User: The target is a tetratricopeptide repeat protein: MEDMRALSYGLGQQYFEERDYRGAIRALAPIVEETPEDVGTRLLLARAYYHAALLKPAEEQLREVLQREPTESYAHLMMARTLERQSRADEAGKHRRIVAALTGDEDHLQPHRP

The starting minibinder is: MSRRERREEELEDIAFALLIRAVRLYERLQRSGRANREAYERFHDLIREIRDGDSEEVIEILREFIDYVEERLR

Predicted structure:
Amino acid sequence: MEDMRALSYGLGQQYFEERDYRGAIRALAPIVEETPEDVGTRLLLARAYYHAALLKPAEEQLREVLQREPTESYAHLMMARTLERQSRADEAGKHRRIVAALTGDEDHLQPHRP
Amino acid sequence: MSRRERREEELEDIAFALLIRAVRLYERLQRSGRANREAYERFHDLIREIRDGDSEEVIEILREFIDYVEERLR
């Protein structure tokens, strides 16, 4: 079981690197459903949703990541980018300030530009 | 920029400065070996709370956390 999850994660990662984001979602979503506490896999799933332009699912996964690990700076960055694509700039700004403080890098205060 | 927008920006700047200070103080607490489970939980709750709070609430929460950490560093 754990070896099969590792293979599925590896496939999801490979799909993501190939920019096959829906392939990544198909590989990763079952892992997140079976192992809800796996924050790392959930974060990769959220990134795949984000790049597939499935912004509400991305936001939902990021919220679960941040509920479990509120100091995960990369999850705050991805939430900010997800919210910016939904024109929710004020909410995104809150996450960007958290990233800047946690990382010490004020470059994160700048909104992402596609 | 309106007076309300300028006031809100000022509060956000204050909150941000306090957040940076809170993070740095918590890092010092960790390095000193004095960060216990309560400190960890308070820091994690802090980040959860400032995400959802308005600037005035965030400032209050941050000041309380900073006071907590400074006391433990003494």

Expert: The structures and effects described here come from a prediction model and may not reflect real binding.

User: Binder R48, in helix 2, hydrogen-bonds to the backbone of target Q67 and rests against target P70. Does R48Q reduce binding?

Expert: Yes, it reduces predicted binding. Glutamine still meets target P70 but loses the hydrogen bond, probably because it is too short. R48 stays.

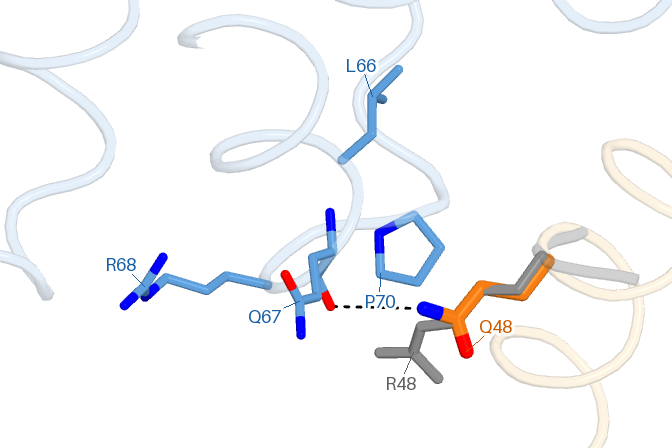
R48Q beside target Q67 and P70, with the old side chain gray, the new one orange and target residues blue. In every panel, a dashed line is a polar contact in that particular model; the discussion ignores those that don't recur across predictions.

User: Binder E49, in helix 2, has no lasting target contact. Is E49A deleterious?

Expert: No, it is predicted to be neutral. Alanine makes no lasting contact either, and the mutation is not kept.

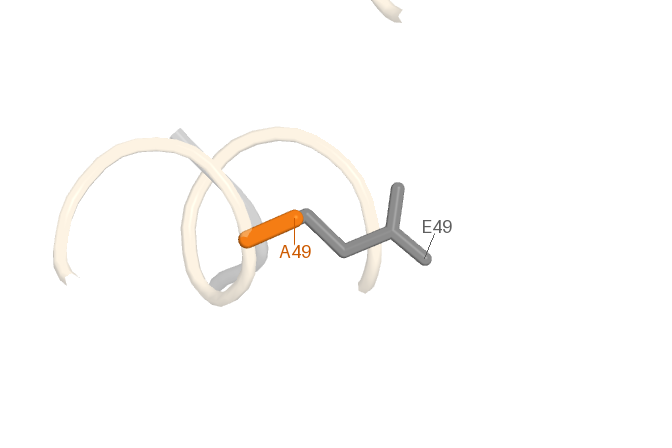
E49A, with no target residue near enough to draw.

User: In helix 1, binder L19 lies against target I98 and A101, while binder E27 grazes target L102. Would L19F+E27Y+R48G, which also replaces the hydrogen-bonding arginine, be affinity-maturing?

Expert: No, predicted affinity erodes sharply, and the mutant cannot be placed reliably on the target. Crowding by phenylalanine or loss of the arginine could contribute, but the effects cannot be separated. The starting design stands.

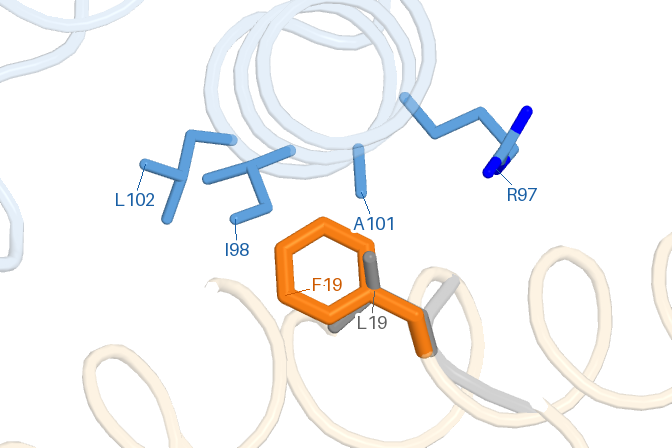
L19F laid onto the earlier design's pose, near target I98 and A101.

User: Binder I50, in helix 2, touches target I98. Does I50Y reduce binding?

Expert: No, it increases predicted binding. Tyrosine contacts target R97 as well as I98, and its backbone hydrogen-bonds to target K94. The ring likely covers more nonpolar surface, including the arginine's carbon stem. This mutant becomes the best design so far.

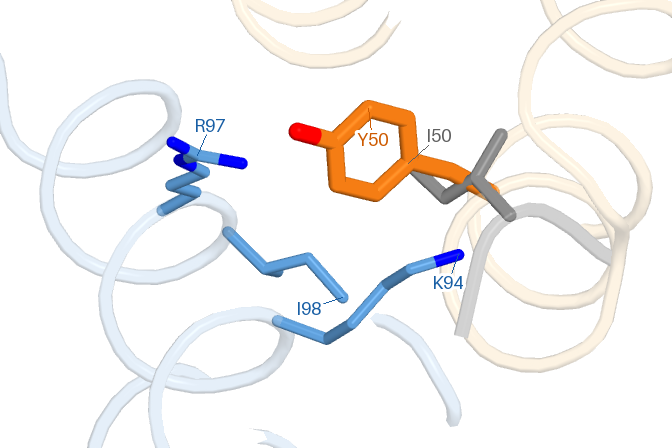
I50Y with target K94, R97 and I98.

User: Binder E12, in helix 1, forms a salt bridge with target R97. In helix 2, binder R51 touches target H95, and binder D52 has no stable contact. Is adding E12Q+R51H+D52A deleterious?

Expert: No, it is predicted to be advantageous, and all three carry forward. Q12 only brushes target K94 and R97, H51 meets target H95 and I98, and binder Y50 now leans on target K94. Binder F16 and I20 lose touch with target A100 and A101, respectively. Better packing around helix 2 may outweigh the losses, but no single mutation can be credited.

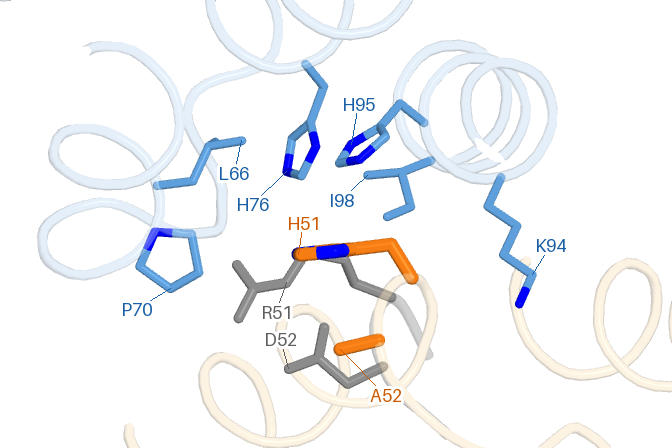
R51H and D52A, with target residues including K94, H95 and I98.

User: Binder R34 sits in a loop without a consistent target contact. Would R34K be affinity-maturing?

Expert: No, computed affinity stays flat. Lysine keeps the charge and likewise finds no partner. A hydrogen bond appears between binder Q12 and target R97 without evident benefit, and R34 stays.

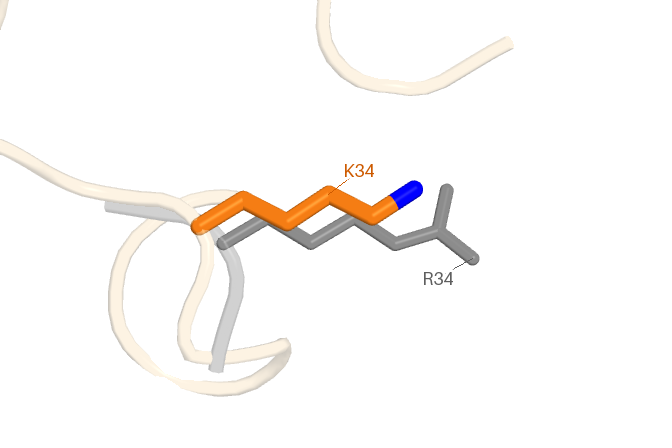
R34K, with no target residue close enough to show.

User: Binder G53, also in a loop, skims target K94. Does G53N reduce binding?

Expert: No, predicted binding holds. The asparagine's backbone hydrogen-bonds to target K94, and binder F16 and I20 regain their lost contacts. These additions bring no clear gain, so glycine stays.

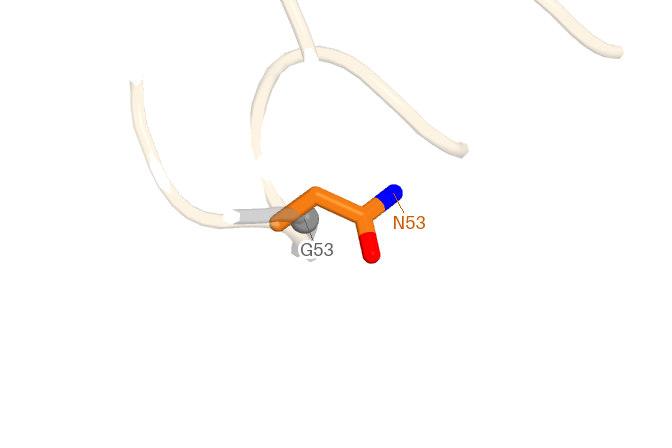
G53N, with no target residue drawn.

User: Binder H44, in helix 2, nestles against target P70 and T71. Is H44W deleterious?

Expert: Yes, it is predicted to be strongly deleterious. Tryptophan keeps target P70 but loses T71, suggesting that the larger ring fits this target loop poorly.

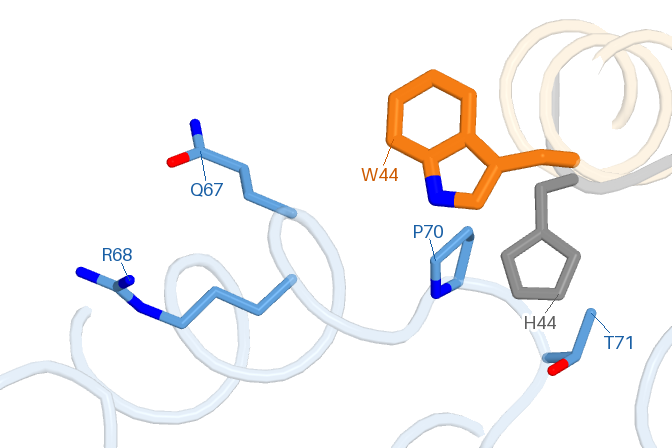
H44W near target P70 and T71.

User: Binder F16, in helix 1, contacts target R97 and L109. Binder L19 still meets target I98 and A101, and binder R48 meets target Q67 and P70. Would F16R+L19M+R48Y be affinity-maturing?

Expert: No, expected affinity falls steeply, with no dependable bound arrangement. Placing a positive charge near target R97 while removing the arginine at binder position 48 may disrupt both contact helices, though individual blame is uncertain.

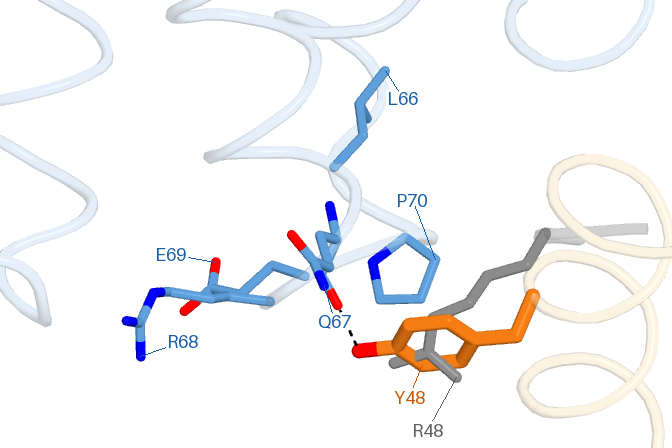
R48Y with target residues L66 through P70.

User: Binder V23, in helix 1, sits against target A101 and L102. Does V23I reduce binding?

Expert: No, modelled binding holds. Isoleucine keeps both contacts, and binder R24 gains a hydrogen bond to the backbone of target A101. The site seems to tolerate a slightly larger branched side chain without rewarding it, so valine stays.

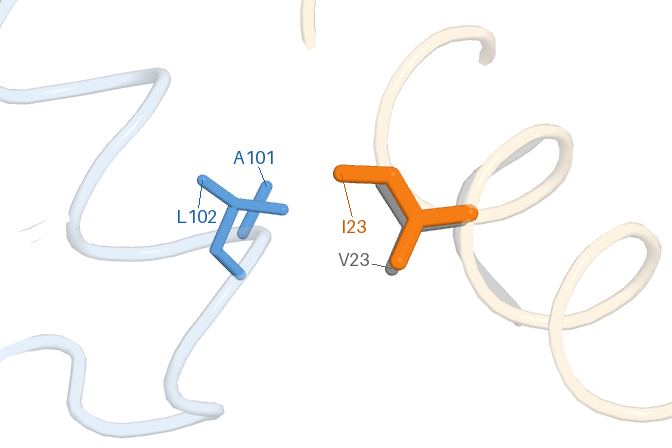
V23I beside target A101 and L102.

User: Binder F16 lies against target R97 and L109. Is F16D deleterious?

Expert: Yes, severely so in the prediction. Aspartate touches target R97 and forms a salt bridge with it, but loses target L109. New contacts from binder Q12, I20 and H51 do not compensate. Nonpolar coverage apparently matters more here than charge pairing.

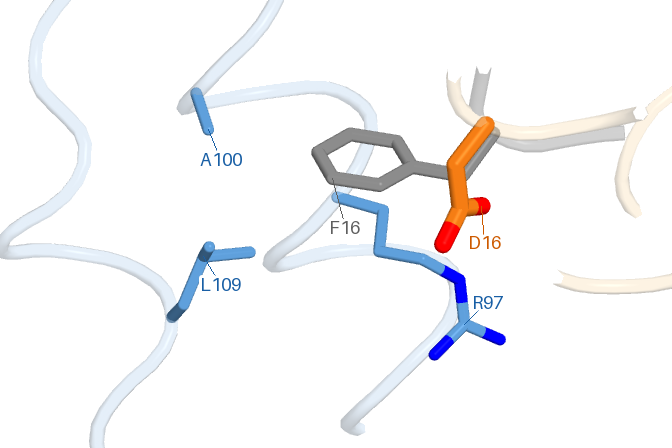
F16D with target R97, A100 and L109.

User: Binder Y50 spans target K94, R97 and I98. Would Y50E be affinity-maturing?

Expert: No, it greatly erodes predicted affinity, and the binder's placement becomes uncertain. Glutamate might seem a match for lysine and arginine, but this site probably needs a side chain that covers their carbon stems and target I98.

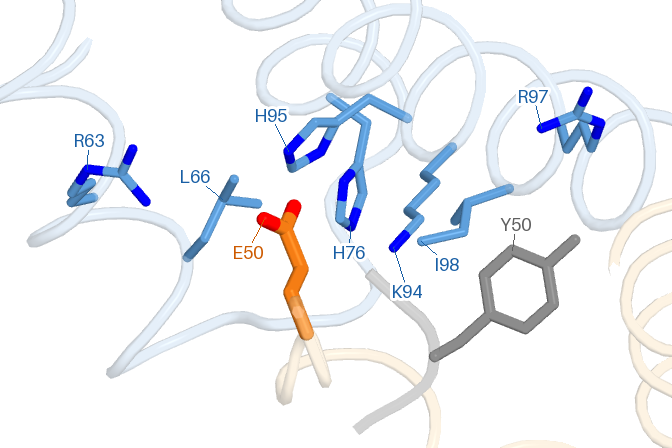
Y50E laid onto the earlier design's pose, near target K94, R97 and I98.

User: Binder I47, in helix 2, bridges target P70 and I98, while binder V23 and Y50 make the contacts already described. Does V23M+I47S+Y50Q reduce binding?

Expert: Yes, predicted binding drops sharply, and no convincing complex emerges. Serine and glutamine plausibly strip nonpolar packing from around target I98, although none of the three mutations is isolated here.

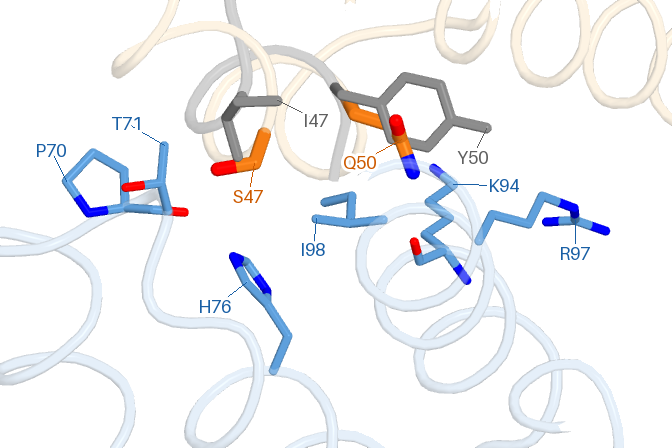
Y50Q and I47S laid onto the earlier design's pose, near target P70, K94, R97 and I98.

User: Binder Q12 only lightly touches target K94 and R97. Is Q12A deleterious?

Expert: Yes, it is predicted to be deleterious. Alanine grazes only target R97, and binder Y50 loses its packing against target K94. Binder F16 and I20 recover their contacts, and the backbone of binder G53 hydrogen-bonds to target K94, yet these do not offset the loss. Glutamine may help seat that lysine against the tyrosine, and it stays.

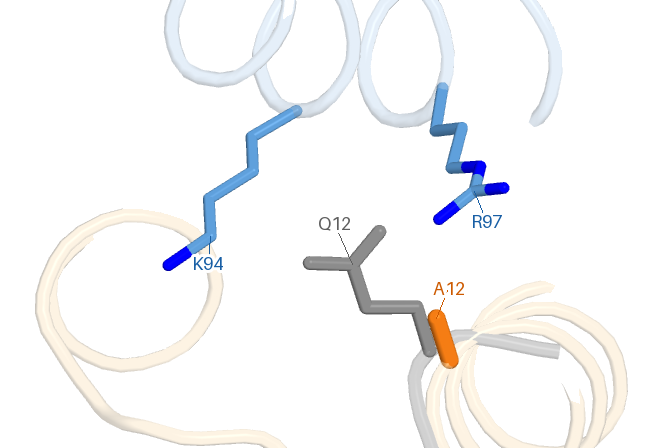
Q12A with target K94 and R97.

User: Binder H51 rests on target H95 and I98. Would H51A be affinity-maturing?

Expert: Yes, it matures predicted affinity, giving a new best design so far. Alanine only skims target K94, H95 and I98. Binder F16 and I20 regain target A100 and A101, and the backbone of binder G53 hydrogen-bonds to target K94. A smaller residue may let the binder settle closer, but Q12A produces the same gains, so they alone do not explain the result.

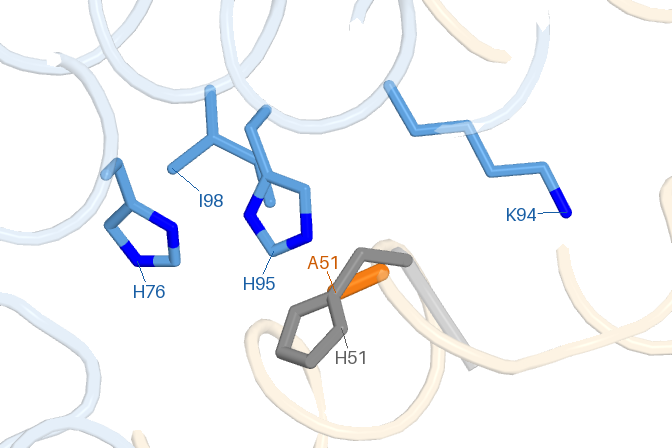
H51A among target H76, K94, H95 and I98.

User: Binder E27 just reaches target L102. Does E27R reduce binding?

Expert: No, computed binding holds. Arginine lies along target L102 and hydrogen-bonds to its backbone. The cost of immobilizing a flexible side chain may cancel the gain, and E27 stays.

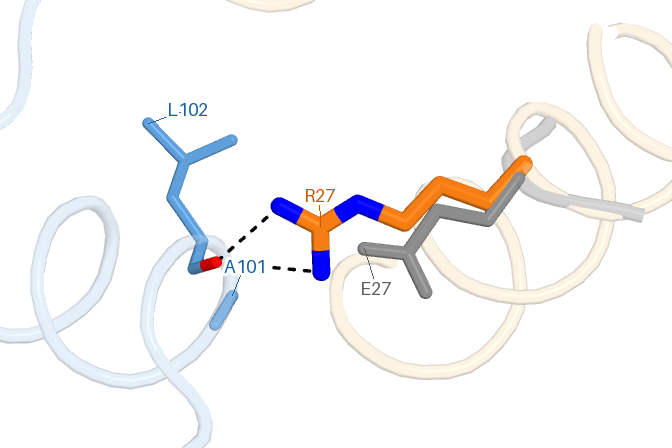
E27R near target A101 and L102.

User: Binder E57, in helix 3, makes no persistent target contact. Is E57G deleterious?

Expert: No, it is expected to be neutral, probably because glycine also stays outside the interface. It is not carried forward.

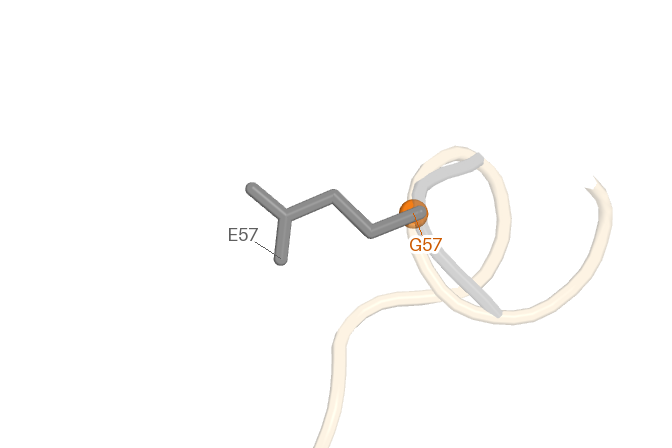
E57G, with no target residue within drawing range.

User: Binder V23 still contacts target A101 and L102. Would V23W be affinity-maturing?

Expert: No, it erodes predicted affinity. Tryptophan retains target L102 but loses A101. It is probably too bulky for a site that accepts valine or isoleucine.

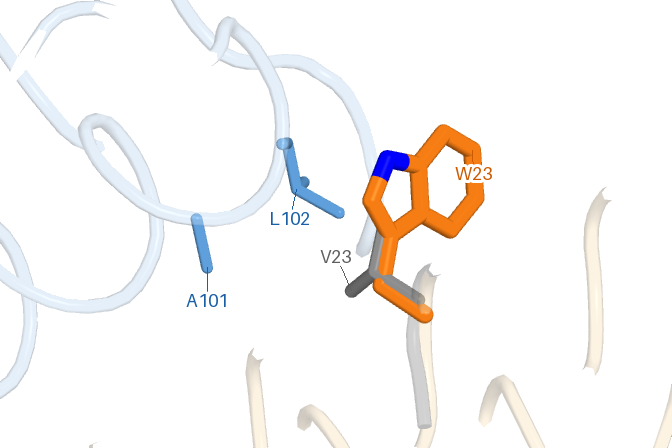
V23W beside target A101 and L102.

User: Which design is best overall?

Expert: The design carrying E12Q+I50Y+R51A+D52A is predicted to bind far better than the start, with a confidently modelled interface: MSRRERREEELQDIAFALLIRAVRLYERLQRSGRANREAYERFHDLIREYAAGDSEEVIEILREFIDYVEERLR

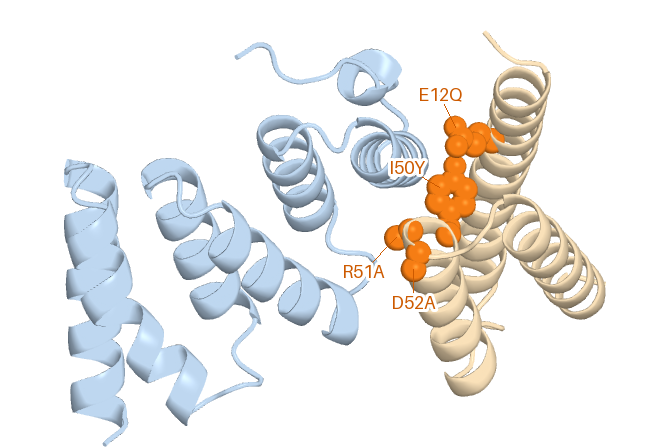
The whole final complex, with the target pale blue, the binder pale orange and side chains that differ from the start as orange spheres.

User: What does this target want from a binder?

Expert: The predictions favor a largely nonpolar face built from two helices. On helix 1, aromatic F16 covers target R97, A100 and L109, while the binder's aliphatic L19, I20 and V23 together cover target I98, A101 and L102.

On helix 2, the rings of binder F43 and H44 meet the target's P70 and T71 loop, and aliphatic binder I47 links target P70 and I98. The long binder R48 donates a hydrogen bond to the backbone of target Q67. Tyrosine is preferred at binder position 50, across target K94, R97 and I98, with a small alanine at 51 and the backbone of binder G53 bonding to target K94. At binder position 12, glutamine fares better than alanine.

The predictions disfavor acidic residues at binder positions 16 and 50, despite the nearby positive charges, as well as tryptophan at 23 or 44 and the shorter glutamine at 48. Extra hydrogen bonds or salt bridges do not reliably help, so the modelled interface is best served by preserving close nonpolar packing without crowding it.